A nanobody against a Gemmatimonadota response regulatory domain

The binder covered a patch of helices, strands and connecting loops on the target, a response regulatory domain-containing protein from unclassified Gemmatimonadota. Structures and outcomes alike were computed, and none was measured in an assay.

Target sequence: MGKRVLLVTADLLFRSKLAAVVAAAGGEVTRDEATCDLAVLELPGPAADRVGELVRRRVPVLAFGSHVRPEALRAAREAGATAVPNSQVETRLRELLNG

Starting nanobody: QVQLVESGGGLVQPGGSLRLSCVDSRSLFSLNVVNWYRQAPGKERELVAALMIGGAAHYADSVKGRFTISRDNAKNTVYLQMRDLKPEDTAVYYCNLKVLSTRLPDPWGQGTQVTVSS

Numbering runs sequentially along each chain and follows no antibody scheme. At the start, binder L31, I53 and L100 lay against target L96, binder V33, M52 and I53 against target P60, and framework L47 against target R58. The CDR3 backbone hydrogen-bonded to target K3. Each design made substitutions in the best nanobody so far, called the template, and was compared with it.

Taken together, L28I in CDR1 and M52Q in CDR2 appeared to disfavor predicted binding. Binder L28 had only grazed target G99, whereas M52 had rested on target R58, V59 and P60. A polar amide may have suited that spot less, but the variant had no reliable pose in which to check. The starting sequence remained the template.

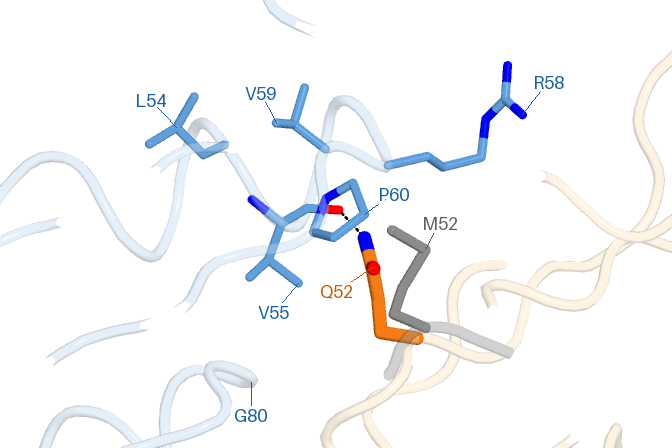
M52Q near target R58, V59 and P60, with the old side chain gray, the new one orange and target residues blue. Each close-up shows one of several predicted models, with close polar atoms joined by dashes; the discussion ignores those that don't recur across predictions.

There was reason to expect that L31I in CDR1 with G54V in CDR2 made binding weaker. Binder L31 had leaned on target L96, and G54 had skimmed target G80, A81 and T82. Valine could have crowded that turn, although the model could not place the variant with confidence. Neither substitution was kept.

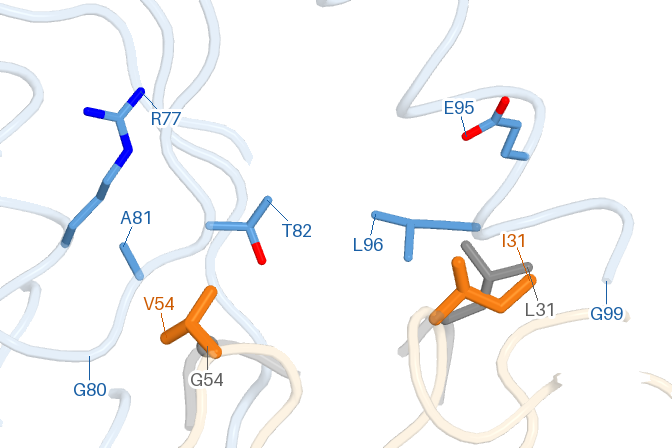
G54V and L31I near target G80, A81, T82 and L96.

The variant with L31F, G54T and the CDR3 substitutions L100M and T102K was modelled as a weaker binder. Binder L31 and L100 had shared target L96, and T102 had hydrogen-bonded to the backbone of target A25. With so much changed and no dependable pose, the cause stayed open and the template stood.

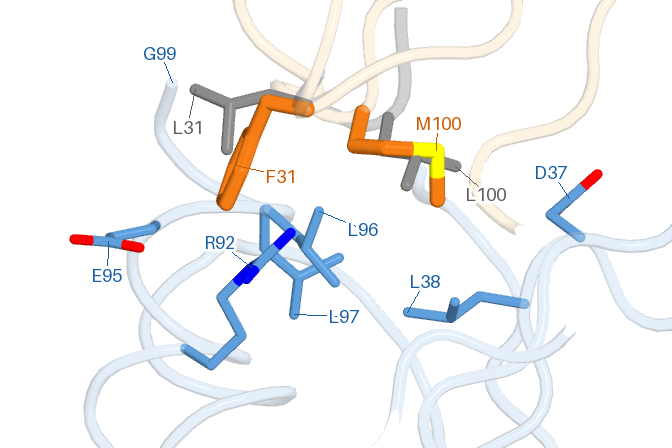
L100M and L31F, laid onto the earlier pose, near target L38, L96 and L97.

Under L31F and I53L, predicted binding was worse. Both original side chains had met target L96, and I53, in CDR2, also met target P60. The replacements were still hydrophobic, so shape may have mattered, but their placement was uncertain. The pair was dropped.

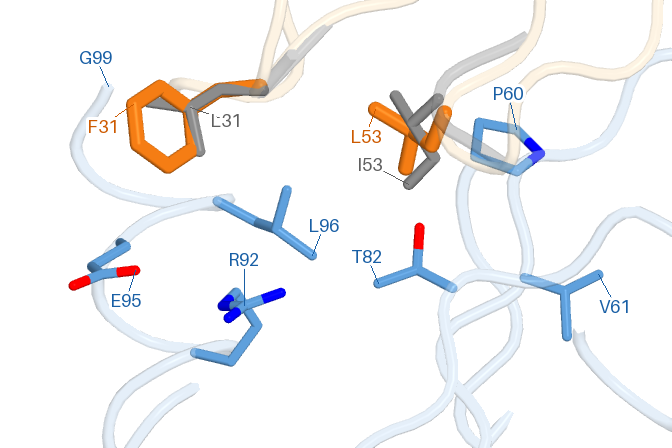
I53L and L31F near target P60 and L96.

As a group, L31T, G54V, A56G and R103K appeared to disfavor modelled binding and were not adopted. Of the original binder residues, only L31 had made a firm contact, with target L96. Smaller, more polar threonine would probably cover that leucine less well, though no trustworthy pose emerged.

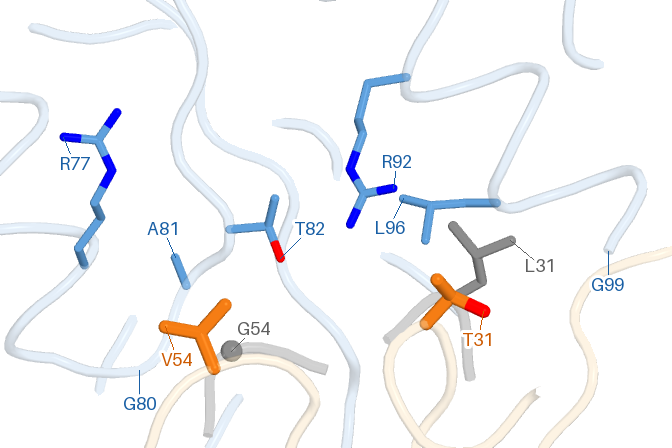
G54V and L31T near target G80, A81, T82 and L96.

I53Q with K98R in CDR3 was expected to make binding stronger. Binder Q53 stayed on target P60 but left L96. Binder K98 had lacked a steady partner, whereas R98 hydrogen-bonded to the backbone of target R58. Arginine's reach may have outweighed the nearby like charge. Binder R103 also gained a hydrogen bond to target N98, while S101 lost one to the backbone of target L97. This design became the template.

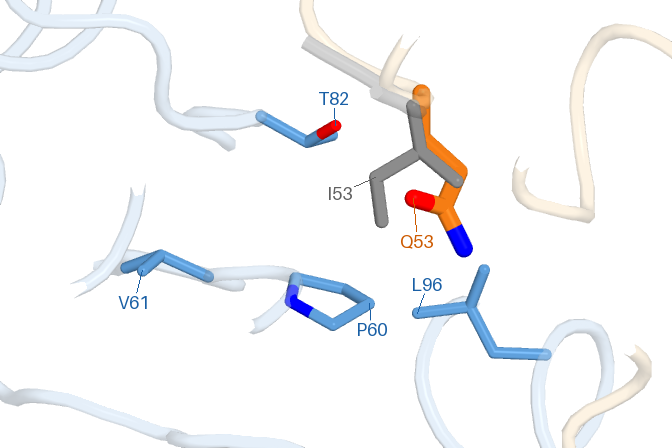
I53Q near target P60, V61, T82 and L96.

Modelled with R103K and L104Y in CDR3, the nanobody seemed a stronger binder. The contacts did not explain why: binder K103 gave up the hydrogen bond to target N98, S101 slipped off that residue, and Y104 merely brushed target G99. Both substitutions were carried forward.

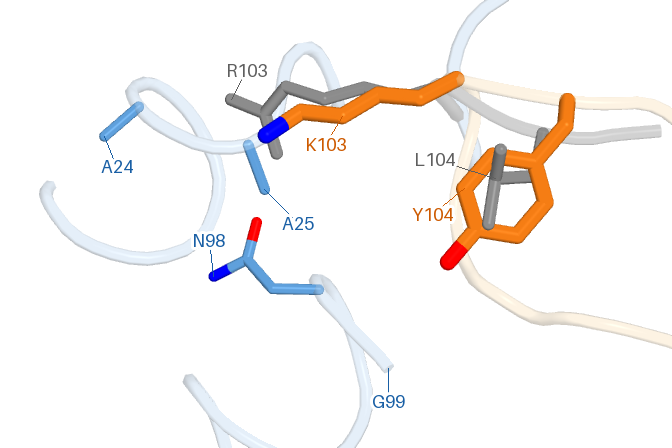
R103K and L104Y near target N98 and G99.

Under N35Q and T102L, computed binding was far worse. Binder N35, by CDR1, had made no lasting contact, while T102 had touched target G2 and bonded to the A25 backbone. Leucine has no hydroxyl to offer, but without a credible pose that explanation was tentative. The template was unchanged.

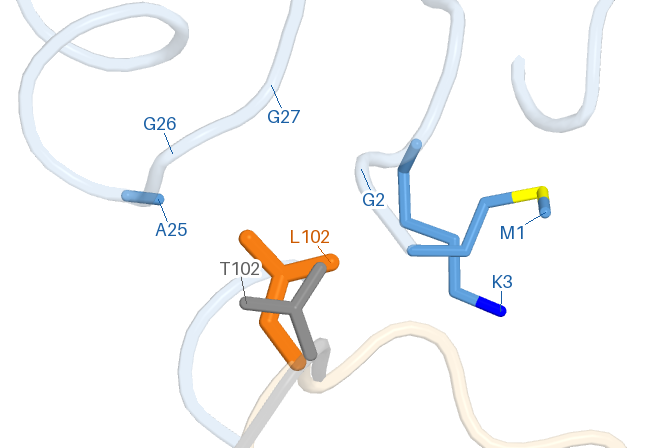
T102L near target G2, K3 and A25.

In combination, L28I, N35Q, M52S and L100M appeared to favor predicted binding, and the pose shifted. Binder Q35 hydrogen-bonded to target R58, against which binder V33 and A50 now settled. The small S52 left target R58, V59 and P60 and bonded to the G80 backbone. Binder M100 retained target L38 and L96 and traded D37 for P60, while I28 had no steady contact. Binder Q53 gained a bond to the target V61 backbone, and H58 lost its hold on target V55 and R58. L28I, N35Q and L100M had all appeared in losing designs, suggesting that their companions mattered. This became the template.

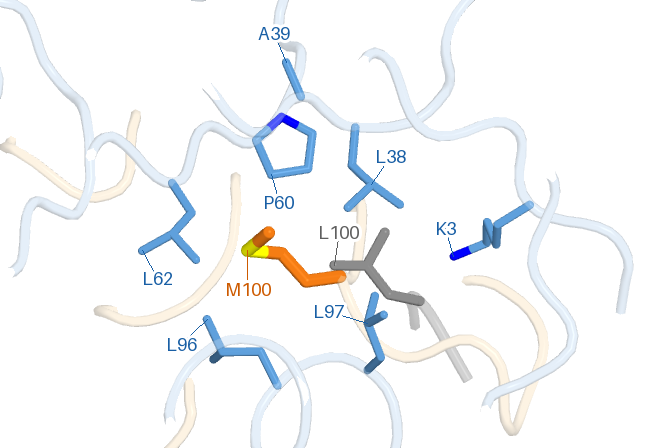
L100M near target L38, P60 and L96.

There was reason to expect stronger binding from A56Y in CDR2 with T102L. Binder A56 had hardly reached the target, whereas the tyrosine ring lay on target V55 and R56, which binder H58 had once covered. Binder L102 lost threonine's side-chain hydrogen bonds but kept a backbone pairing with target L97 and nestled against target K3, A25 and L97. The shifted pose may have accommodated leucine better than the earlier one, or the tyrosine may have supplied the gain. Both entered the template.

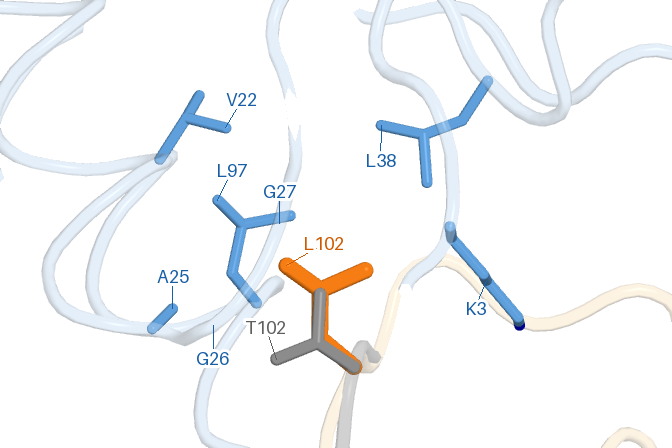
T102L near target K3, A25 and L97.

The M100P and L102S variant was modelled as a far weaker binder and was set aside. Binder M100 had covered target L38, P60 and L96, and L102 had covered target K3, A25 and L97. No convincing pose remained, plausibly because both nonpolar side chains shrank and proline constrained the loop.

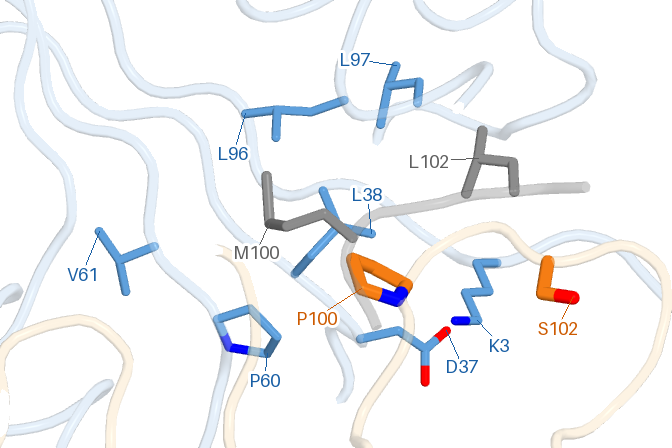
L102S and M100P, laid onto the earlier pose, near target K3, L38, P60, L96 and L97.

With Q53Y and the CDR3 substitution D106Q, predicted binding was far worse. Binder Q53 had hydrogen-bonded to target T82 and the V61 backbone, and D106 had formed a salt bridge with target K3. A bulky ring and a neutral amide probably could not reproduce these contacts, though the pose was unresolved. The template stayed.

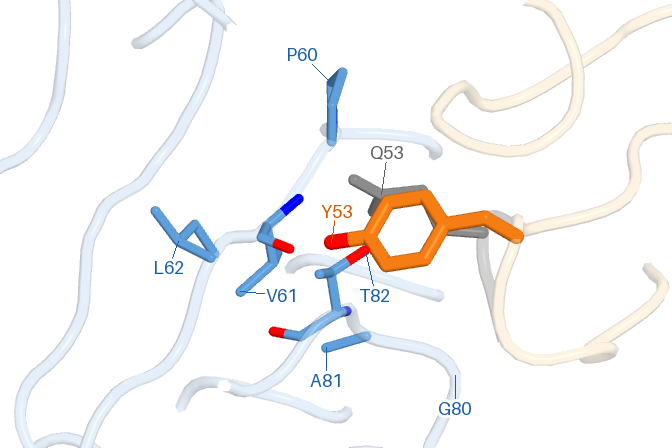
Q53Y, laid onto the earlier pose, near target P60, V61 and T82.

Taken as a pair, V99P and D106E appeared to strongly disfavor modelled binding. Both CDR3 positions had held target K3, V99 through its backbone and D106 through its charge. Glutamate kept the charge, so its extra length or proline's backbone restriction may have been responsible. The variant lacked a reliable pose and was discarded.

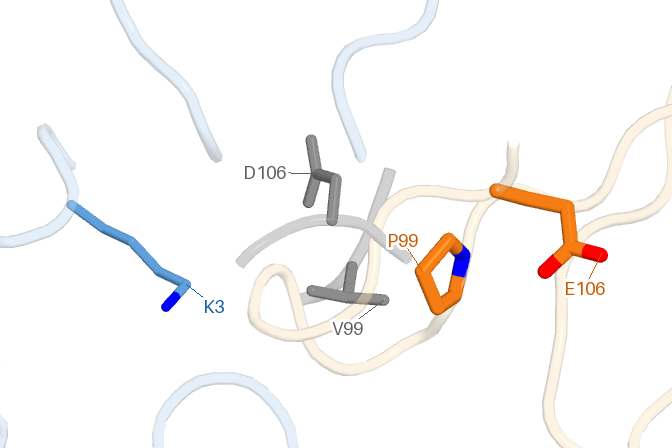
V99P and D106E near target K3.

R98M with M100Y was expected to make binding far weaker. Binder R98 had bonded to the backbones of target R57 and R58, which methionine's side chain cannot do, and tyrosine may have been too bulky among target L38, P60 and L96. The model settled on no clear arrangement, and the template was retained.

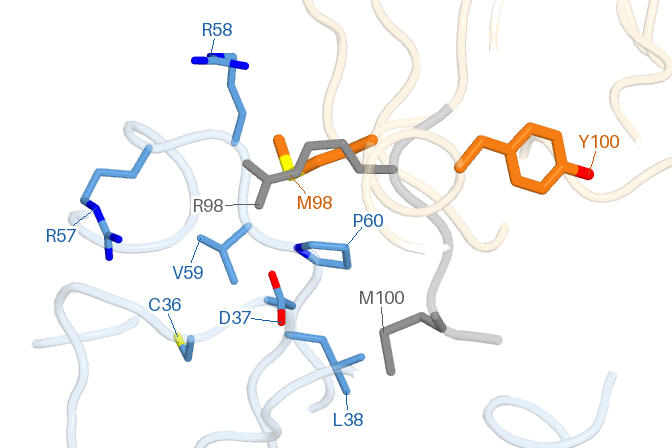
R98M and M100Y, laid onto the earlier pose, near target L38, R57, R58 and P60.

The variant carrying Y56E, H58Q, Y104L and D106I was, by prediction, a far weaker binder. Binder H58 and Y104 had been marginal contacts, so the likelier costs were removing the ring from target V55 and R56 and the charge that paired with target K3. Its pose was uncertain, and none of these was kept.

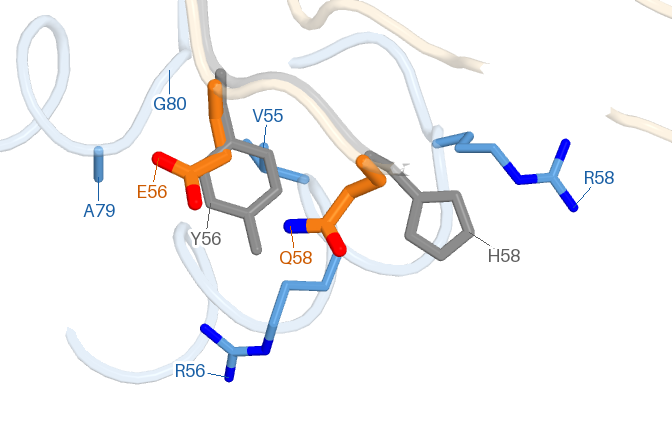
Y56E and H58Q, laid onto the earlier pose, near target V55, R56 and R58.

Under M100L and L102I, computed binding was far worse, with no dependable pose, and the template stood. Leucine had served at binder position 100 in earlier templates, but may not have reached across target L38, P60 and L96 as methionine did after the shift. Alternatively, isoleucine's branching may have disturbed the backbone pairing with target L97.

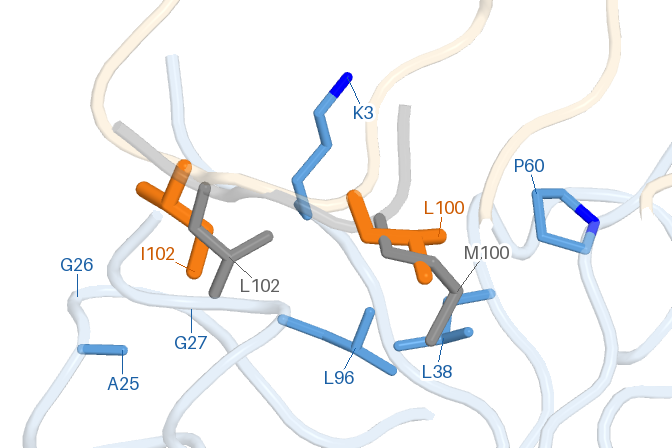
L102I and M100L near target K3, A25, L38, P60 and L96.

The best design was the template completed by A56Y and T102L. It carried L28I, N35Q, M52S, I53Q, A56Y, K98R, L100M, T102L, R103K and L104Y, had a confidently modelled interface, and was predicted to bind far better than the start.

Final nanobody: QVQLVESGGGLVQPGGSLRLSCVDSRSIFSLNVVQWYRQAPGKERELVAALSQGGYAHYADSVKGRFTISRDNAKNTVYLQMRDLKPEDTAVYYCNLRVMSLKYPDPWGQGTQVTVSS

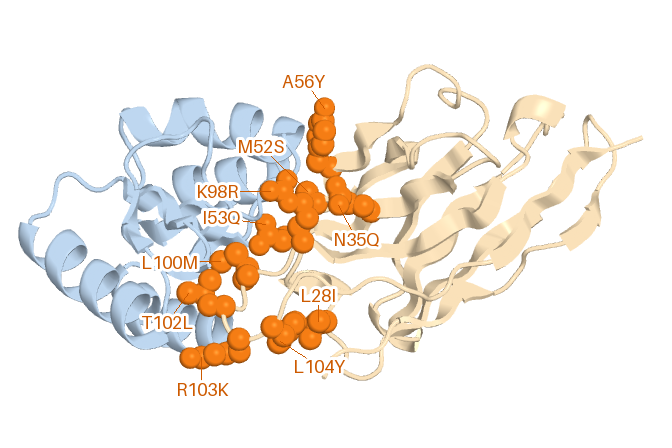
The final complex, with the target pale blue, the binder pale orange and side chains that differ from the start as orange spheres.

No substitution was tested alone, so the predictions favored a combination of features. They favored nonpolar cover for target L38, P60, L96 and L97, from binder L31, a flexible M100 and L102. Around it they favored hydrogen-bonding side chains: binder Q35 and R98 at target R58, a small S52 at target G80, and Q53 at target V61 and T82. They also favored an aromatic at binder position 56 over target V55 and R56, and an aspartate at 106 facing target K3, with the backbone of binder residues 99 to 102 free to bond to target K3, L96 and L97. The predictions ran against designs that put proline in that stretch, placed aromatics at binder position 53 or 100, or replaced binder L31, G54, R98 or D106.